Interviewer: The target is a rhodanese-like domain-containing protein from a Bacteroidota bacterium: MKLRRFLFLIILGTWYTVTAMAQQTAGMFDISAKEARTLISKDSGVVLIDVRSPQEYNQERIANIPLLPLQFVEKRIRDLEQYKKKKIIVYCLTGARSDLAVEILREYGFNAQNMQGGLLQWKALGYPTISGALQ

The starting design is a three-helix minibinder of 63 residues: DDDAPLTPEERRLVRRAIIRIFDEVGGRAIREHDEFYLRLRAEHGSLPNFFRDFYREYRRKHQ

Folding the sequences together gives this model.
Amino acid sequence: MKLRRFLFLIILGTWYTVTAMAQQTAGMFDISAKEARTLISKDSGVVLIDVRSPQEYNQERIANIPLLPLQFVEKRIRDLEQYKKKKIIVYCLTGARSDLAVEILREYGFNAQNMQGGLLQWKALGYPTISGALQ
Amino acid sequence: DDDAPLTPEERRLVRRAIIRIFDEVGGRAIREHDEFYLRLRAEHGSLPNFFRDFYREYRRKHQ
Repeated sequence: MKLRRFLFLIILGTWYTVTAMAQQTAGMFDISAKEARTLISKDSGVVLIDVRSPQEYNQERIANIPLLPLQFVEKRIRDLEQYKKKKIIVYCLTGARSDLAVEILREYGFNAQNMQGGLLQWKALGYPTISGALQ
Repeated sequence: DDDAPLTPEERRLVRRAIIRIFDEVGGRAIREHDEFYLRLRAEHGSLPNFFRDFYREYRRKHQ
């Protein structure tokens, strides 16, 4: 192998490693609404959690699923122990609040993913929602 | 170094401060804060530096 080709392969290898590490730390735990819908419909080992406000939840939501407002996720982490062996999908309106929630959940050892684009993207894809108070 | 990532403890502190801001904003401004968060998040490339920059920028604009 020529010296130029050897150096080129080393450079490419380090670039892929850095890219994979960066992707793991920044947005690696995002999934699309399409992927989330597929997982929720196929796999009973998946839990969907809404991290919005109670008012938002009552107005419109994906399903009758657990509501855990973002400000309580860390404070009430012990209430989630039943989901430790499940995949947790987290959503909010846009993906912003659920991005923070996923960081917390993964620090505590949960297999959590963020539904990118949140409820807005879910609706843009034509997926169904429901409404009304559940409490 | 100002560009160094936050320590884990510093990151948790800033994250909790950001979460308090979302909790205090209420329904009227939540979409605007979501969009601001997502814009900054996309621009920064690393989560620890993003948290520090988000908090600093939010306080500059709103306090």

What is the site like?

Designer: It is mostly helical. The target offers hydrophobic L70, A96, L100 and I104, acidic E74, D99, E103 and E107, polar Q71 and T94, and basic R97. All structures and mutation outcomes here are computed, not measured. Each variant is made from the best design so far, the baseline.

Interviewer: Binder F22, in helix 1, packs against target R97 and L100. Gain, loss or no change from F22→T?

Designer: No real change is predicted, so F22 stays. Threonine reaches only R97, but the pose shifts and binder L47 meets target L100, perhaps compensating.

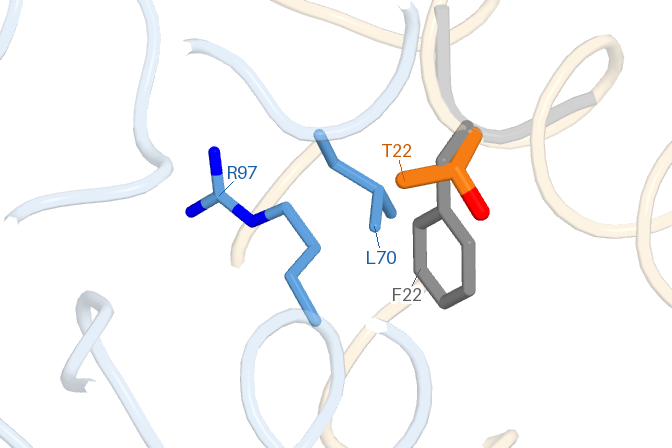
F22→T near target L70 and R97, with the old side chain gray, the new one orange and target residues blue. These views use one predicted model apiece and draw its polar contacts as dashes; a bond that most other predictions lack is treated as absent in the text.

Interviewer: Binder F50, in helix 3, has no stable target contact. What's the verdict on F50→T?

Designer: Favourable: predicted binding improves, and this becomes the baseline. Threonine makes no lasting contact either, so the effect is probably indirect. The pose shifts, with binder R15 gaining a salt bridge to target E74 and binder R41 leaving target A26.

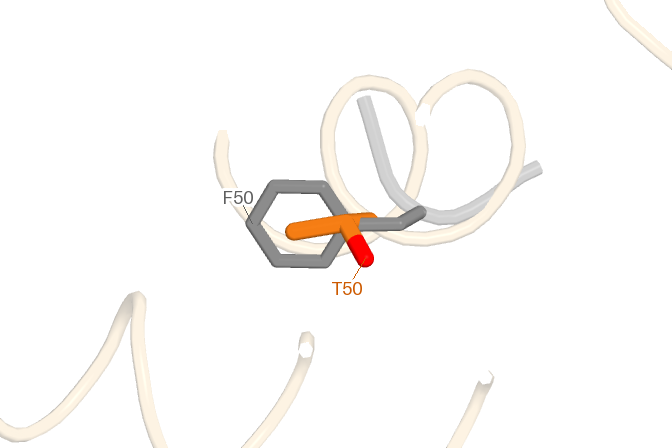
F50→T, with no target residue close enough to draw.

Interviewer: In binder helix 2, I30 packs on target R97, D34 hydrogen-bonds to T94 and touches A96, and R41 pairs with D99. What happens to binding with I30→L/D34→E/R41→K?

Designer: It probably improves, and all three carry forward. L30 only grazes R97, while K41 keeps the D99 bridge. E34 retains aspartate's contacts and bridges to R97, a pairing the previous baseline had lost. Its longer reach may help, but no mutation is isolated here.

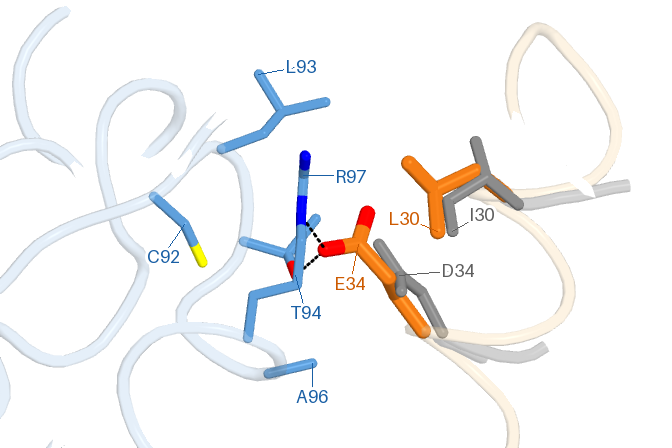
D34→E and I30→L beside target L93, T94, A96 and R97.

Interviewer: Binder R16, in helix 1, pairs with target E74, while E34 contacts T94, A96 and R97. Gain, loss or no change from R16→L/E34→D?

Designer: A large predicted loss. Leucine gives up the E74 bridge, and D34 keeps glutamate's partners in a shifted pose. Either mutation could be responsible.

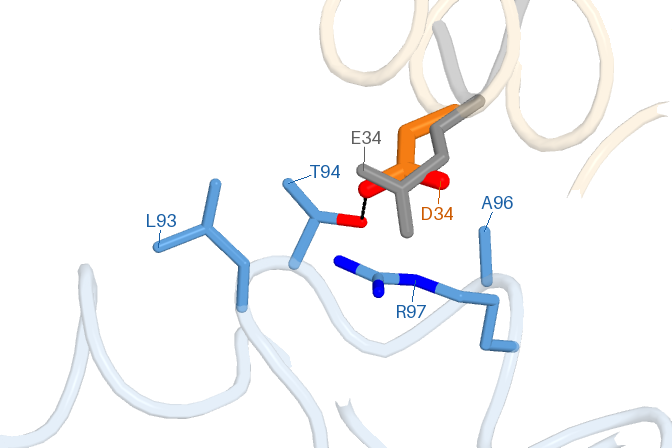
E34→D beside target L93, T94, A96 and R97.

Interviewer: Binder R39, in helix 2, has no steady partner on the target. What's the verdict on R39→Y?

Designer: Neutral. Predicted binding is about the same, and R39 stays. Tyrosine finds no partner either, which suggests this position contributes little.

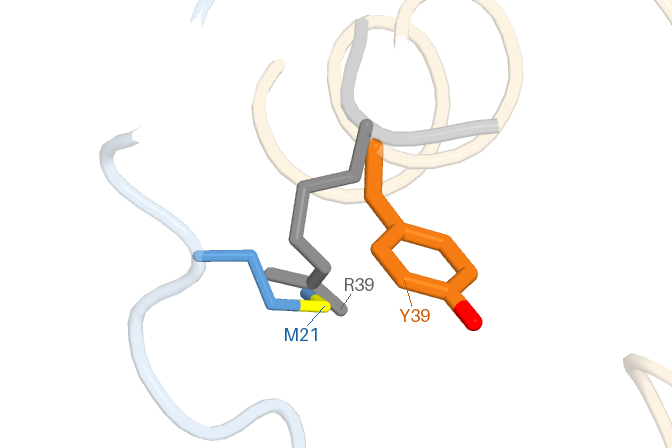
R39→Y, with target M21 nearby.

Interviewer: Binder L47, in helix 3, makes no consistent target contact in this baseline. What happens with L47→V?

Designer: Binding probably deteriorates sharply, and no reliable pose emerges. Target contacts don't explain it. The shorter, beta-branched valine may disturb the binder's own helix packing.

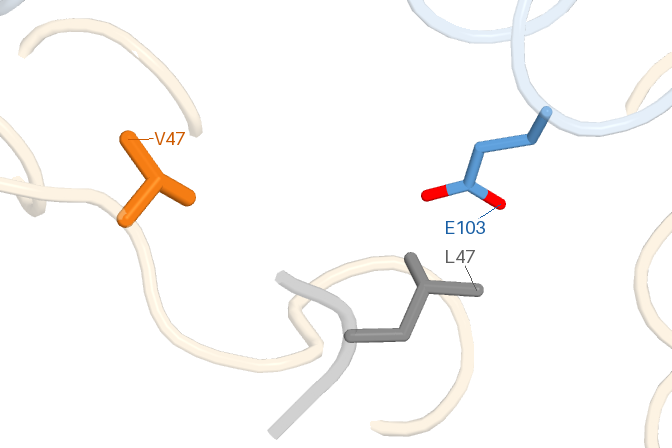
L47→V laid onto the baseline pose, near target E103.

Interviewer: Binder E34 hydrogen-bonds to target T94, packs on A96 and pairs with R97. Gain, loss or no change from E34→D alone?

Designer: A large loss is predicted. Aspartate keeps those partners, but the binder adopts a different pose, perhaps to accommodate the shorter reach. This mutation could therefore account for the earlier double variant's loss, leaving the importance of R16 unsettled.

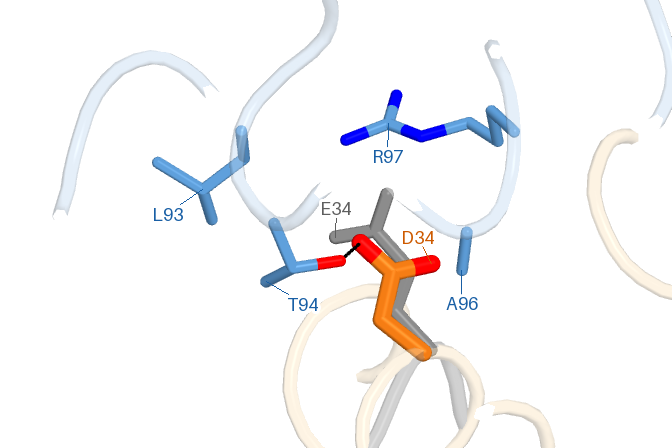
E34→D on its own, beside target T94, A96 and R97.

Interviewer: Binder R15, in helix 1, bridges to target E103 and E107 and packs on L100 and I104. F22 lies against R97 and L100. What's the verdict on R15→E/F22→Y?

Designer: Unfavourable, with much weaker predicted binding. Y22 preserves the ring's contacts, whereas E15 puts a negative charge beside E103 and E107. Repulsion is the likely cause, though the mutations aren't separated.

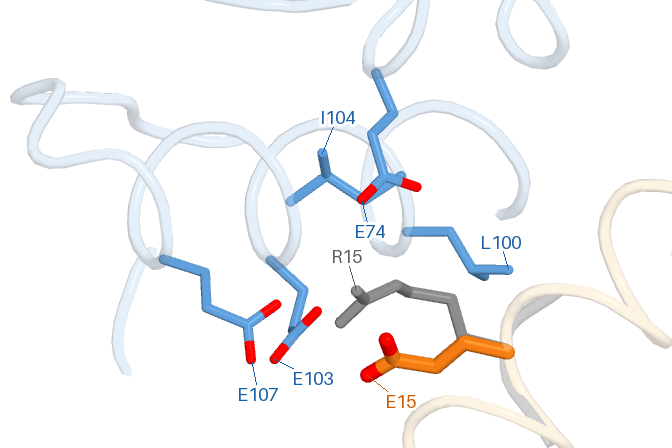
R15→E among target E74, L100, E103, I104 and E107.

Interviewer: Binder E34 contacts target T94, A96 and R97, K41 pairs with D99, and L47 has no regular partner. What happens with E34→D/K41→Q/L47→S?

Designer: Binding probably falls steeply, with no trustworthy pose. E34→D is already costly alone. Removing the charge at 41 and the hydrophobic bulk at 47 may add to that.

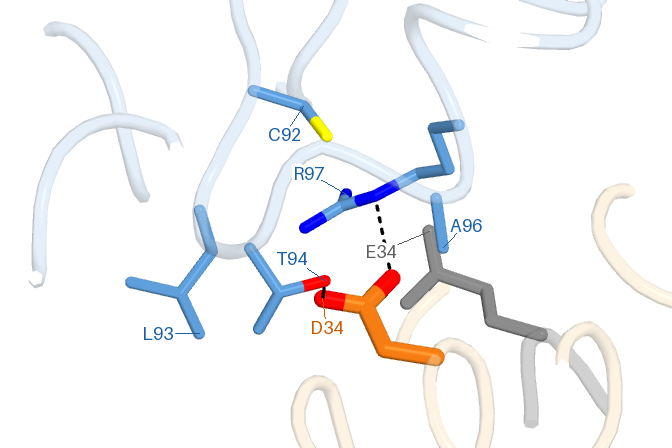
E34→D near target C92, T94, A96 and R97.

Interviewer: Binder R15 pairs with target E103 and E107, E34 pairs with R97, and L38, in helix 2, packs on A96. Gain, loss or no change from R15→E/E34→K/L38→I?

Designer: A large predicted loss, without a dependable pose. Both charge reversals would face like charges in the baseline arrangement, a plausible cause. The isoleucine's share is unknown.

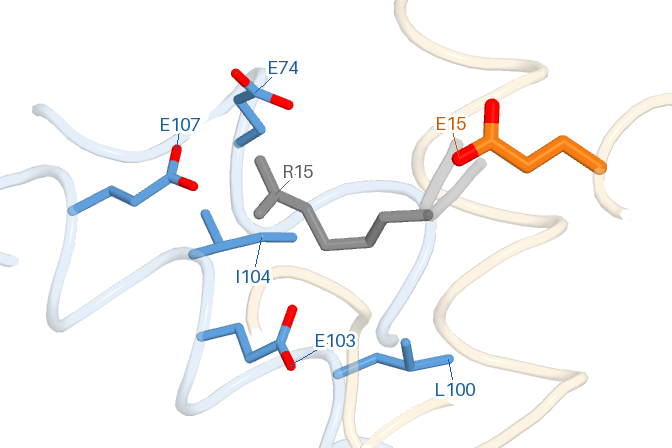
R15→E laid onto the baseline pose, near target E74, E103 and E107.

Interviewer: Binder I19, in helix 1, packs on target L70, Q71 and L100. In helix 2, Y37 covers A96 and L100 and hydrogen-bonds to D99, while E43 has no stable contact. What's the verdict on I19→T/Y37→R/E43→P?

Designer: Strongly unfavourable in the prediction, and the pose is uncertain. Two hydrophobic surfaces turn polar, and proline can break a helix. Any of these could contribute.

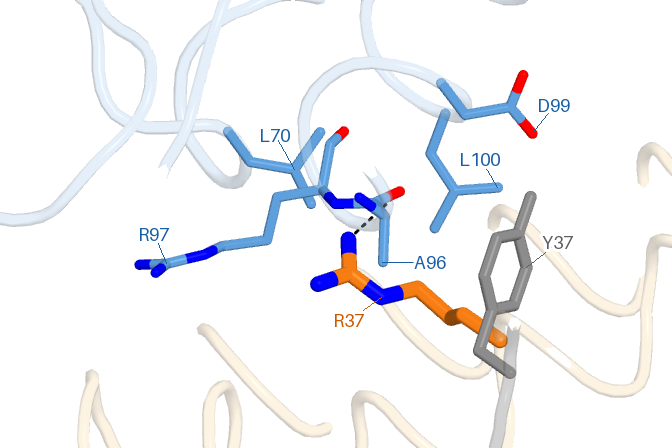
Y37→R near target A96, R97, D99 and L100.

Interviewer: Binder K41 packs against target D99 and forms a salt bridge with it. What happens with K41→Y?

Designer: Binding probably deteriorates greatly, and no convincing pose remains. Tyrosine is bulky and uncharged, so this single mutation suggests D99 needs a flexible, positive partner.

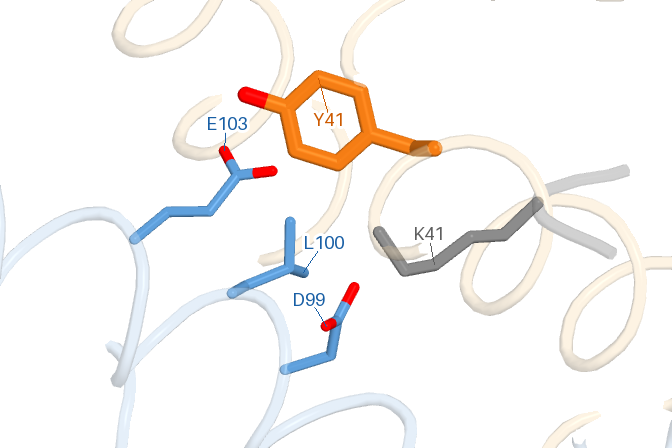
K41→Y laid onto the baseline pose, near target D99, L100 and E103.

Interviewer: Binder L13, in helix 1, has no lasting target contact, and K41 pairs with target D99. Gain, loss or no change from L13→Y/K41→R?

Designer: A predicted gain, making this the baseline. Y13 has no steady contact, and R41 keeps the D99 bridge. As the pose shifts, binder R12 regains a bridge to target E107, and binder R15 one to target E74. Those pairings may explain the gain, but neither mutation can take sole credit.

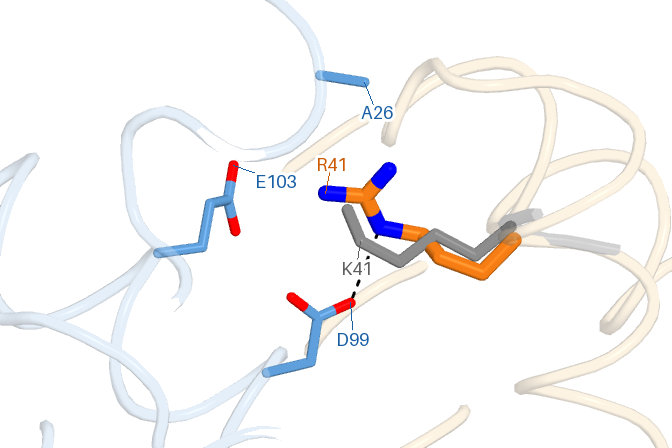
K41→R near target A26, D99 and E103.

Interviewer: Binder D23, in helix 1, hydrogen-bonds to target Q71. L38 packs on T94 and A96, and L47 now touches E103. What's the verdict on D23→N/L38→W/L47→K?

Designer: Unfavourable, with far weaker binding expected. N23 keeps its hydrogen bond, W38 adds hydrogen bonds to target T94, and K47 bridges to D99. However, the recently regained R12 and R15 bridges disappear. The new contacts may not make up for those, or for losing leucine at 47.

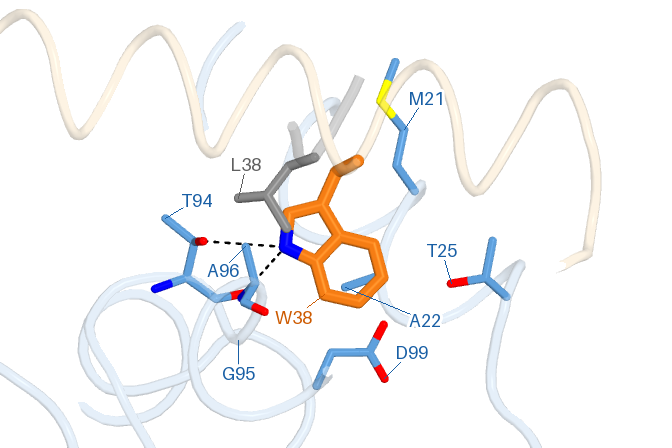
L38→W near target T25, T94, G95 and A96.

Interviewer: Binder R41 pairs with target D99, and K61, in helix 3, has no consistent contact. What happens with R41→K/K61→A?

Designer: Binding probably deteriorates. K41 bridges to both target D99 and target D30, and A61 has no steady partner, so the contacts don't explain the loss. Arginine may suit this baseline better, but K61→A could also matter.

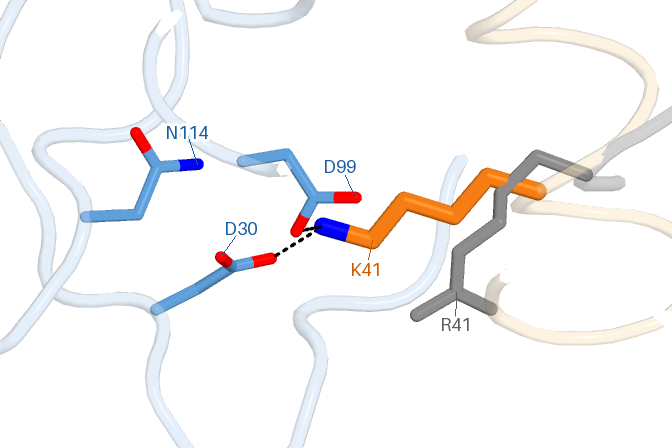
R41→K near target D30, D99 and N114.

Interviewer: Binder L30 just brushes target R97, and L47 packs on E103. Gain, loss or no change from L30→W/L47→M?

Designer: A large predicted loss. W30 reaches target L93 and M47 touches D99 and E103, but binder R12 loses its bridge to target E107. The cause isn't isolated, though every replacement of L47 has accompanied a steep drop.

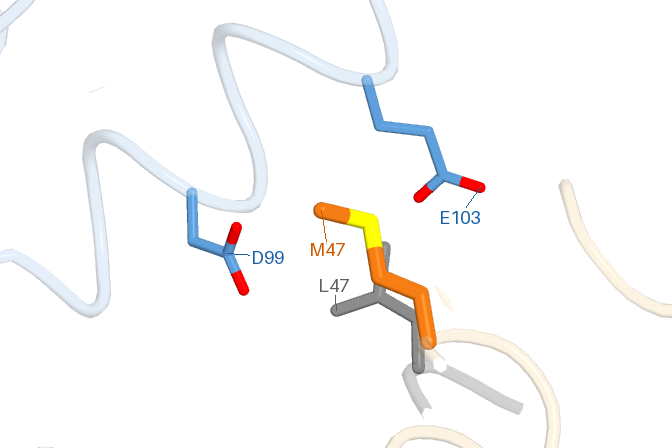
L47→M beside target D99 and E103.

Interviewer: In binder helix 2, L30 skims target R97, F36 has no stable contact, and R41 pairs with D99. What's the verdict on L30→I/F36→E/R41→Y?

Designer: Unfavourable, with much weaker predicted binding and no reliable pose. Tyrosine at 41 was damaging alone in an earlier baseline, so it is the main suspect. F36→E might also weaken the binder's fold.

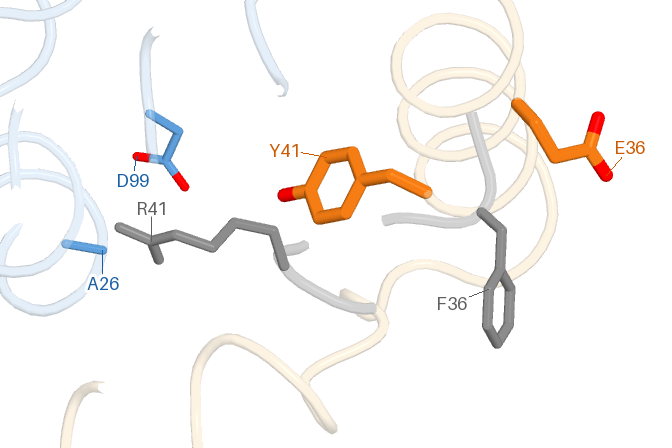
R41→Y and F36→E laid onto the baseline pose, near target A26 and D99.

Interviewer: Which design is best overall?

Designer: The baseline carrying L13→Y/I30→L/D34→E/F50→T, with arginine restored at 41: DDDAPLTPEERRYVRRAIIRIFDEVGGRALREHEEFYLRLRAEHGSLPNTFRDFYREYRRKHQ

It is predicted to bind far better than the start, with a confidently modelled interface.

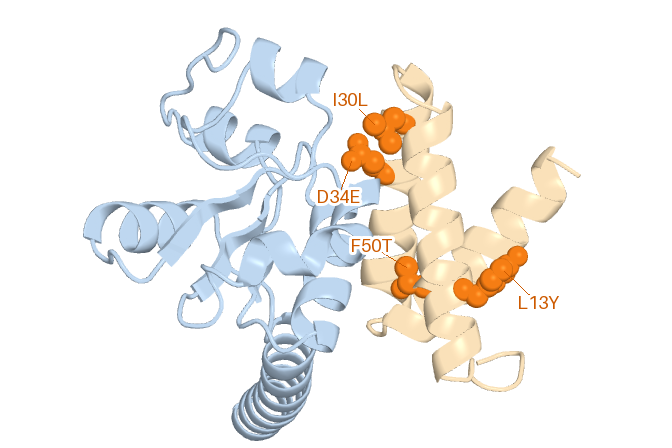
The final complex, with the target pale blue, the binder pale orange and side chains that differ from the start as orange spheres.

Interviewer: What does this target want from a binder?

Designer: The predictions favour positive charges facing its acidic residues. Binder R11, R12, R15 and R16 together serve target E74, E103 and E107, while a basic residue at 41, arginine in the best design, meets D99. Glutamate is preferred over aspartate at binder 34, facing target T94 and R97.

Binder I19, F22, Y37, L38 and F51 cover the hydrophobic patch around target L70, A96 and L100, and binder D23 hydrogen-bonds to target Q71. Most of these aren't tested singly, and position 22 tolerates threonine. Leucine at 47 and threonine at 50 are favoured, probably for indirect reasons.

The predictions argue against tyrosine at 41, valine at 47 and, from combined variants, reversing the charges at 15 and 34. They also caution against adding bulk just to gain contacts, since extra contacts repeatedly accompany weaker predicted binding.